# Reading a minibinder's interface with YsnE

An isoleucine in a loop, touched by several binder side chains at once, marks this site on YsnE, a putative bacterial N-acetyltransferase. All structures and binding outcomes here come from computation rather than experiment.

The target sequence: MNLTILQPTTPQELQTVRVLFQEYVDALGIDLGFQNFAEELAGLPGKYAPPTGCILLAEVDGQPAGVVALRPLEGDTGEMKRLYVRSPFRKEGVGRALAERIIQEAKRLGQRRIRLDTIAPIMGKAVALYRALGFEEIPPYCDNPVPGAVFMELRLAPDSGDLPSGLQSASSSSTSSYQSE

The starting 70-residue minibinder: SDAELERMIDEMLALGDEDYGEYDEDEFSDDEAVDLGTMLSFIEYLYKRKNPKLFKFMMRIYLRKLRRQQ

That isoleucine is target Ile122, and binder Phe28, Phe42 and Leu54 gather around it. Nearby, binder Tyr45 rests on target Val146 and Pro147. Each step edits the baseline, meaning the best design so far, and every edit is in the binder.

## Step 1

Do Glu27Tyr and Phe28Tyr improve binding? Yes, an improvement is predicted, and both enter the baseline.

Binder Glu27 only grazes the target, whereas Tyr27 lies against target Arg90. Binder Tyr28 keeps the contact with target Ile122 and adds backbone hydrogen bonds to Gly124 and Lys125. Binder Asp26 also gains a salt bridge to target Lys91. The loop seems better seated, though neither edit can take sole credit.

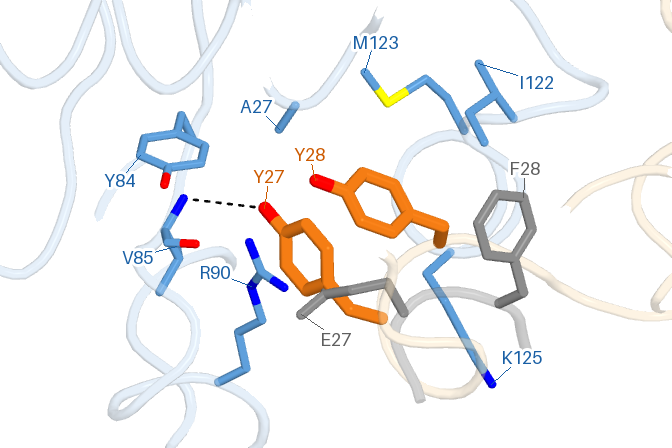
Phe28Tyr and Glu27Tyr near target Arg90 and Ile122, with the old binder laid onto the new pose, old side chains gray, new ones orange and target residues blue. Throughout, dashed lines are the polar contacts of just the one model drawn; the description keeps to bonds found in a majority of the models.

## Step 2

Should you prioritize Asp26Glu with Val34Asp? No, predicted binding falls, and the baseline stays.

Binder Glu26 still touches target Lys91 and gains a hydrogen bond with Lys125, but the salt bridge is lost. Binder Asp34 gives up valine's contacts with target Ala120 and Pro121, a nonpolar patch that probably suits a carboxylate poorly.

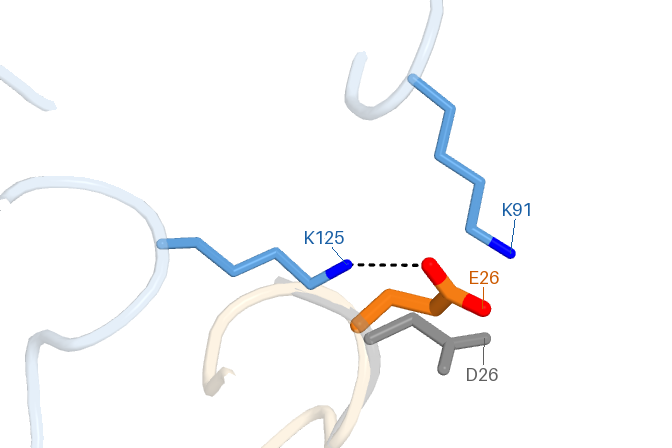
Asp26Glu beside target Lys91 and Lys125.

## Step 3

Is the effect of Tyr27Glu, Tyr28Phe, Ser29Ala and Ala33Glu on affinity positive, negative or null? Negative in the prediction, so none is kept.

Binder Glu27 forms a salt bridge with target Arg90, but binder position 28 loses its backbone bonds, and Glu33 lacks alanine's contact with target Gly124. The new charge pair apparently cannot make up for a looser loop.

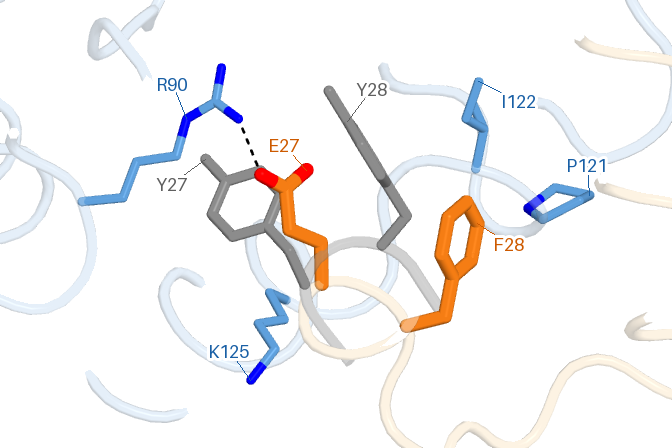
Tyr28Phe and Tyr27Glu near target Arg90, Pro121 and Ile122, with the old binder laid onto the new pose.

## Step 4

How do Asp24Asn, Asp30Glu, Met39Arg and Tyr45His alter the interaction? The modelled interaction is greatly diminished, and the edits are dropped.

The variant cannot be placed reliably, so only the old contacts offer clues. Binder Asp30 touches target Gly124, and binder Tyr45 covers target Val146 and Pro147. A smaller, more polar histidine may cover that pair less well.

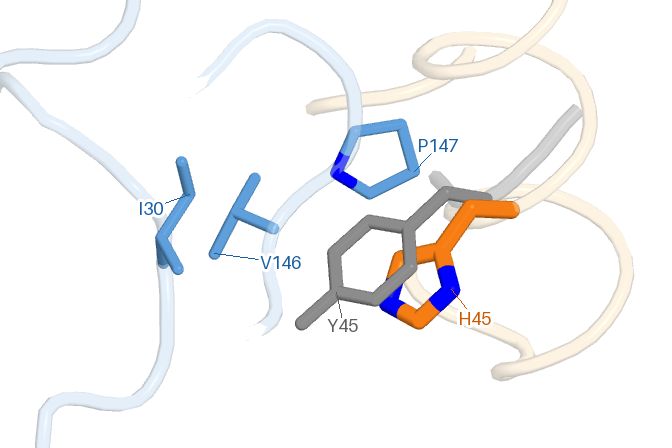
Tyr45His near target Ile30, Val146 and Pro147, with the variant laid onto the baseline pose.

## Step 5

Do Ser29Leu, Ala33Ile, Tyr45Val and Leu54Tyr give the target a stronger partner? No, a far weaker one is predicted, and the baseline holds.

No trustworthy arrangement emerges. In the baseline, binder Ala33 meets target Gly124 and binder Leu54 meets target Ile122. Larger replacements might crowd these spots, while valine at binder position 45 lacks tyrosine's reach.

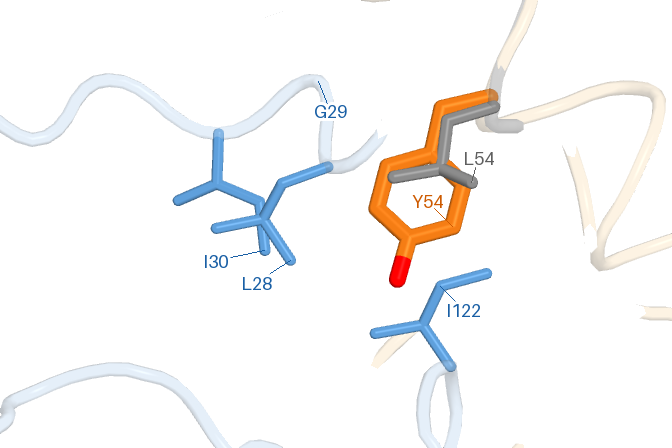
Leu54Tyr near target Ile30 and Ile122, with the variant laid onto the baseline pose.

## Step 6

Does Tyr28His with Met39Asp represent an improvement? No, it is a large predicted regression and is set aside.

The binder's placement becomes uncertain. Histidine may be a poorer neighbor than tyrosine for target Ile122. Binder Met39 has no lasting target contact, but it lies in a helix, which aspartate could destabilize.

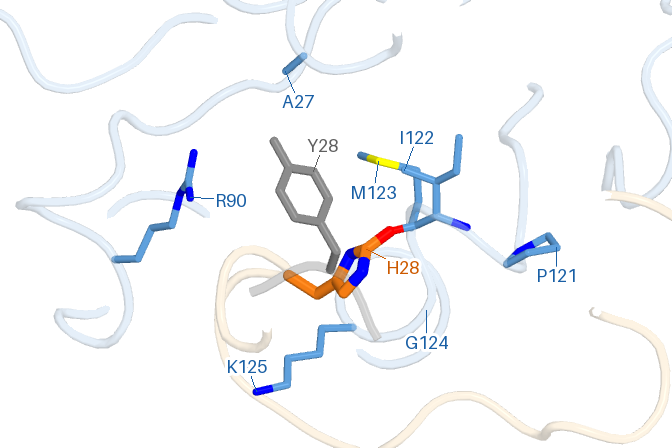
Tyr28His among target Ile122, Met123, Gly124 and Lys125.

## Step 7

Should a binder with Tyr23Leu, Tyr28Ile, Leu54Asp and Phe57Glu be made first? No, deprioritize it; computed binding falls sharply.

The model finds no convincing fit. Binder Tyr28, Leu54 and Phe57 all touch target Ile122 in the baseline, so introducing acids around that hydrophobic residue is a plausible cost. The edits also remove binder Tyr23, which hydrogen-bonds to the backbone of target Ala27.

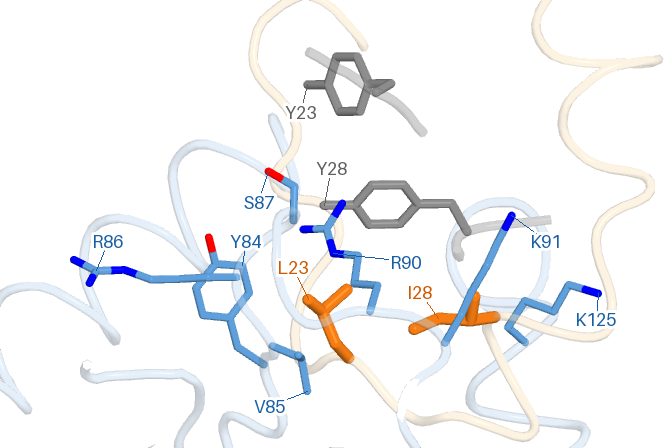
Tyr28Ile and Tyr23Leu laid onto the baseline pose, with target Tyr84, Arg90 and Lys125.

## Step 8

Which way do Asp26Val, Tyr27Phe, Ala33Leu and Leu54Glu move affinity, if at all? The predicted effect is negative, leaving the baseline in place.

The binder shifts. Its Val26 cannot form the salt bridge to target Lys91, its Phe27 leaves target Arg90 for Ala27 and Met123, and its Tyr28 loses target Ile122. Binder Glu54 now puts a charge against that isoleucine, which may add to the cost.

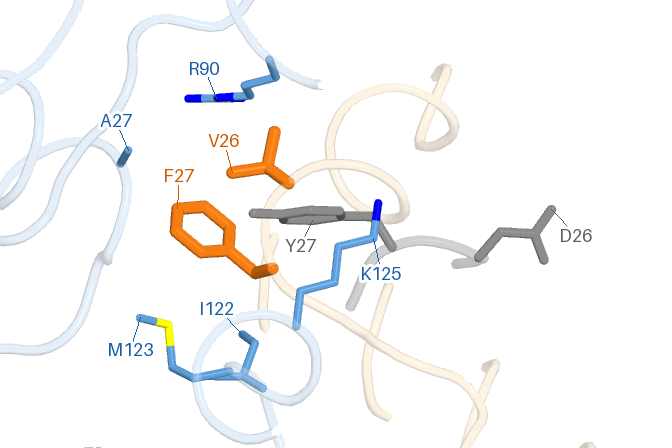
Tyr27Phe and Asp26Val near target Ala27, Arg90 and Met123, with the old binder laid onto the new pose.

## Step 9

What do Tyr27Phe, Tyr28Phe, Ser29Gly and Pro52Phe do to the interaction? They are predicted to enhance it, and all join the baseline.

Binder Phe27 keeps target Arg90 and adds Tyr84 and Met123. Binder Phe28 loses its backbone bonds but nestles among target Ala27, Leu28, Ile122 and Met123. Where serine only brushes target Lys125, binder Gly29 hydrogen-bonds to the target backbone at Ile122, Met123 and Gly124, perhaps helped by glycine's flexibility.

Binder Asp24 also gains a salt bridge to target Arg90. Binder position 52 stays clear of the target, so contacts cannot explain any contribution from it.

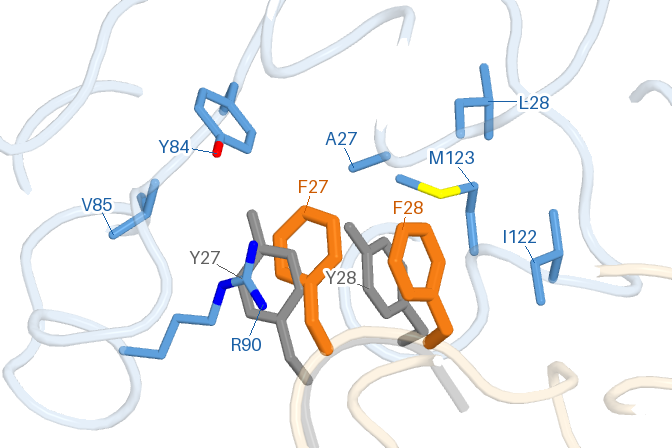
Tyr28Phe and Tyr27Phe among target Leu28, Tyr84, Arg90, Ile122 and Met123.

## Step 10

Would Asp26Phe, Phe42Tyr, Tyr45Ile and Met58Phe make a stronger partner than the baseline? No, a much weaker one is expected, so they are discarded.

There is no dependable complex to inspect. Binder Phe42 normally sits among target Ile30, Ile119, Pro121, Ile122 and Val146, with binder Tyr45 and Met58 on the same patch. Reshaping all three may spoil the fit, while Asp26Phe removes the charge that pairs with target Lys91.

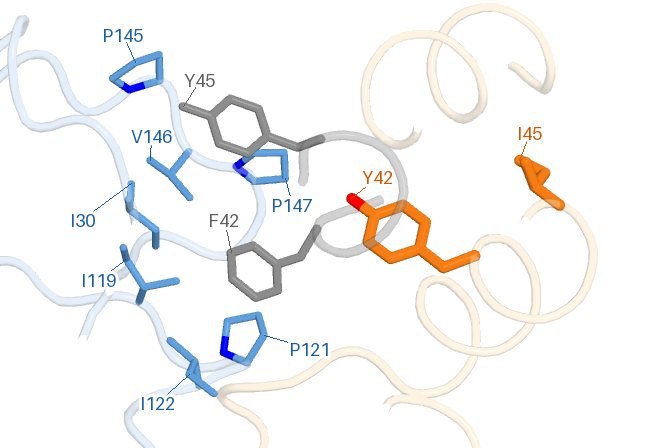
Phe42Tyr and Tyr45Ile near target Ile119, Val146 and Pro147, with the variant laid onto the baseline pose.

## Step 11

Is Asp30Glu with Met58Leu an improvement? No, the prediction is a regression, and neither is kept.

Binder Glu30 still touches target Pro121 but loses the backbone bond to it. Binder Leu58 keeps target Ile122 and loses Pro121. Both edits are conservative, yet together they appear to loosen the hold on that proline.

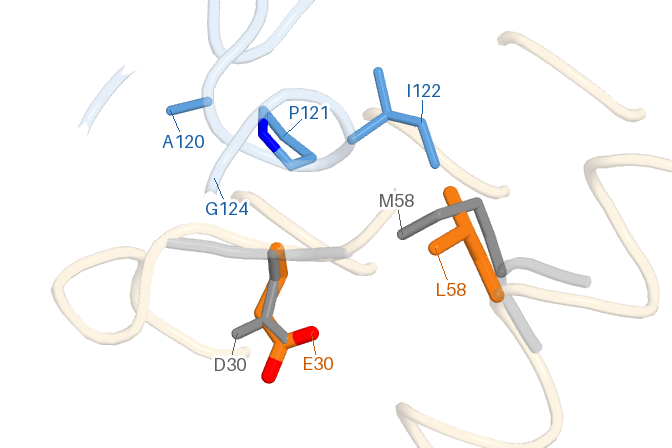
Asp30Glu and Met58Leu around target Pro121 and Ile122.

## Step 12

Do Glu11Tyr and Val34Phe deserve priority? No, predicted binding drops steeply, and the baseline stands.

Binder position 11 remains off the interface, and binder Phe34 touches target Ala120 and Pro121 as valine does. However, binder Phe28 loses target Ala27 and Leu28. The added bulk may displace the loop, though the contacts hardly explain so large a drop.

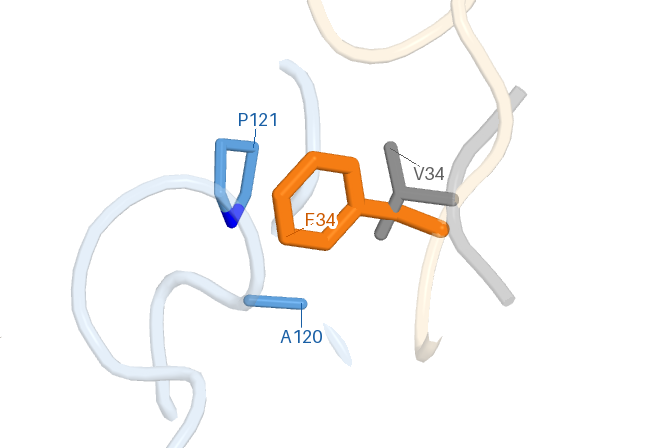
Val34Phe beside target Ala120 and Pro121.

## Step 13

Are Tyr23Lys, Glu25Asp, Phe27Ser and Asp30Lys positive, negative or neutral for affinity? Strongly negative, as modelled, so none carries forward.

The pose moves. Binder Ser27 touches target Lys125 instead of Tyr84, Arg90 and Met123. Binder Lys30 loses target Pro121, and the salt bridge to target Lys91 disappears. Both the missing ring and the added positive charge near a basic surface could contribute.

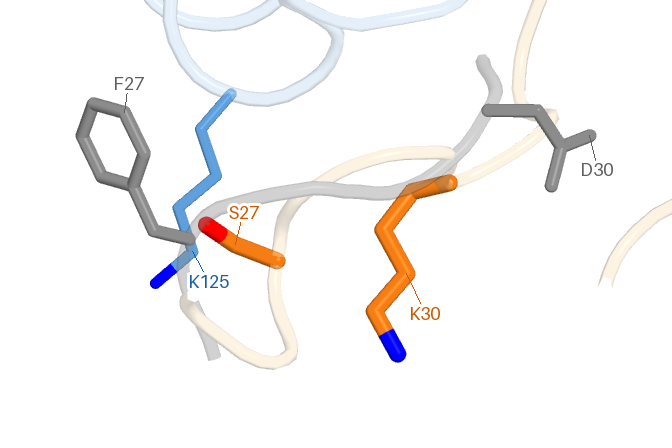
Phe27Ser and Asp30Lys with target Lys125, the old binder laid onto the new pose.

## Step 14

How does the interaction respond to Phe27Trp, Phe42Tyr, Arg49Lys and Phe57Glu? It is diminished in the prediction, and the baseline remains.

Binder Trp27 reaches target Leu83, Val85 and Gly95 but leaves Met123. Binder Tyr42 bonds to the backbone of target Leu28, and binder Lys49 pairs with target Asp31. Meanwhile, binder Glu57 loses target Ile122, and binder Gly29 loses its bonds to target Ile122 and Met123. These central losses may outweigh the gains.

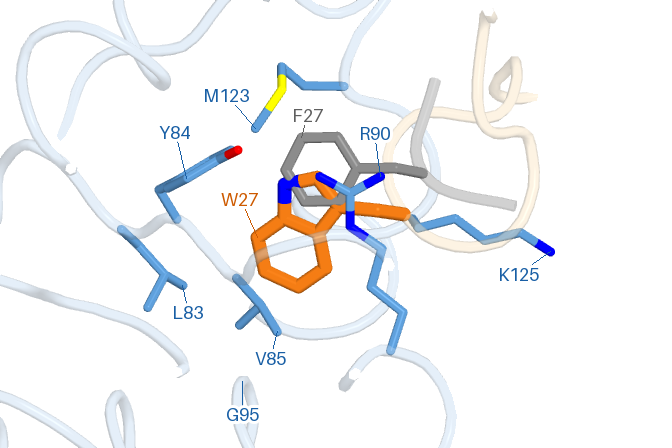
Phe27Trp among target Leu83, Tyr84, Val85, Arg90 and Gly95.

## Step 15

Do Tyr23Met, Gly29Thr, Asp30Val and Asn51Ser offer the target a stronger partner? No, a roughly equivalent one is predicted, so the baseline is retained.

Binder Thr29 preserves glycine's backbone bonds and adds bonds to target Gly124 and Lys125, so glycine seems not to be essential. Binder Ser51, like asparagine, bonds to the backbone of target Gly29. Binder Val30 loses the bond to target Pro121, and gains and losses may cancel.

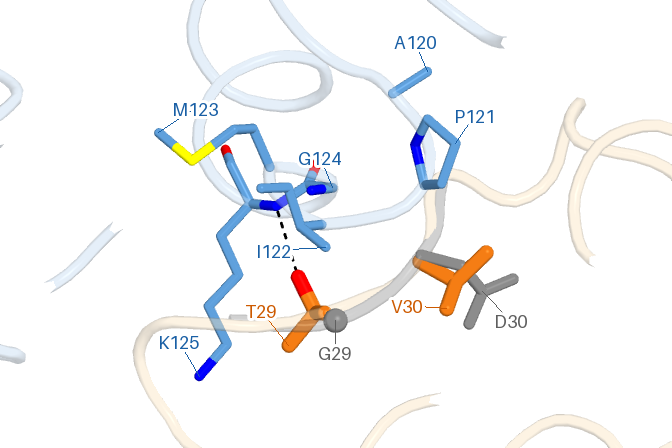
Gly29Thr and Asp30Val along target residues Ala120 to Lys125.

## What the target wants

The best design comes from step 9: SDAELERMIDEMLALGDEDYGEYDEDFFGDDEAVDLGTMLSFIEYLYKRKNFKLFKFMMRIYLRKLRRQQ

It differs from the start by Glu27Phe, Ser29Gly and Pro52Phe. Its predicted binding is far better, with moderate confidence in the modelled interface.

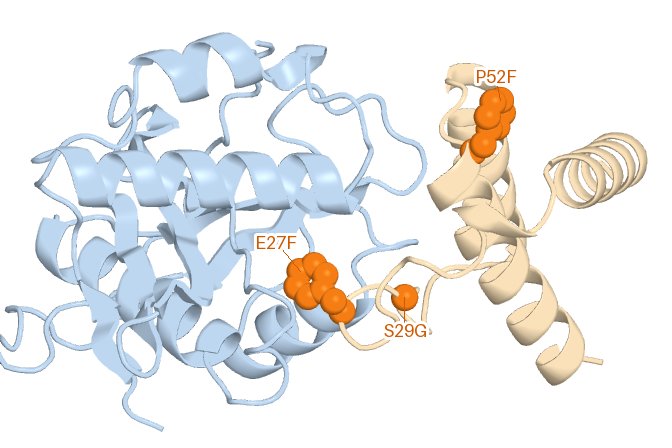
The final complex, with the target pale blue, the binder pale orange and side chains that differ from the start as orange spheres.

The predictions favor hydrophobic cover for target Pro121 and Ile122, supplied by binder Phe28, Val34, Phe42, Leu54, Phe57 and Met58. They also favor aromatic rings at binder position 27, against target Tyr84, Arg90 and Met123, and at binder position 45, against target Val146 and Pro147.

The favored binder loop pairs its backbone with the target's, using glycine or threonine at position 29, while binder Asp24, Asp26 and Asp31 meet target Arg90, Lys91 and Arg131, respectively.

Because the edits come in groups, individual preferences remain inferences. The predictions argue against acids at binder positions 34, 54 and 57, a bulky ring at 34, removing the rings at 27, 28 or 45, and giving up the salt bridge at 26.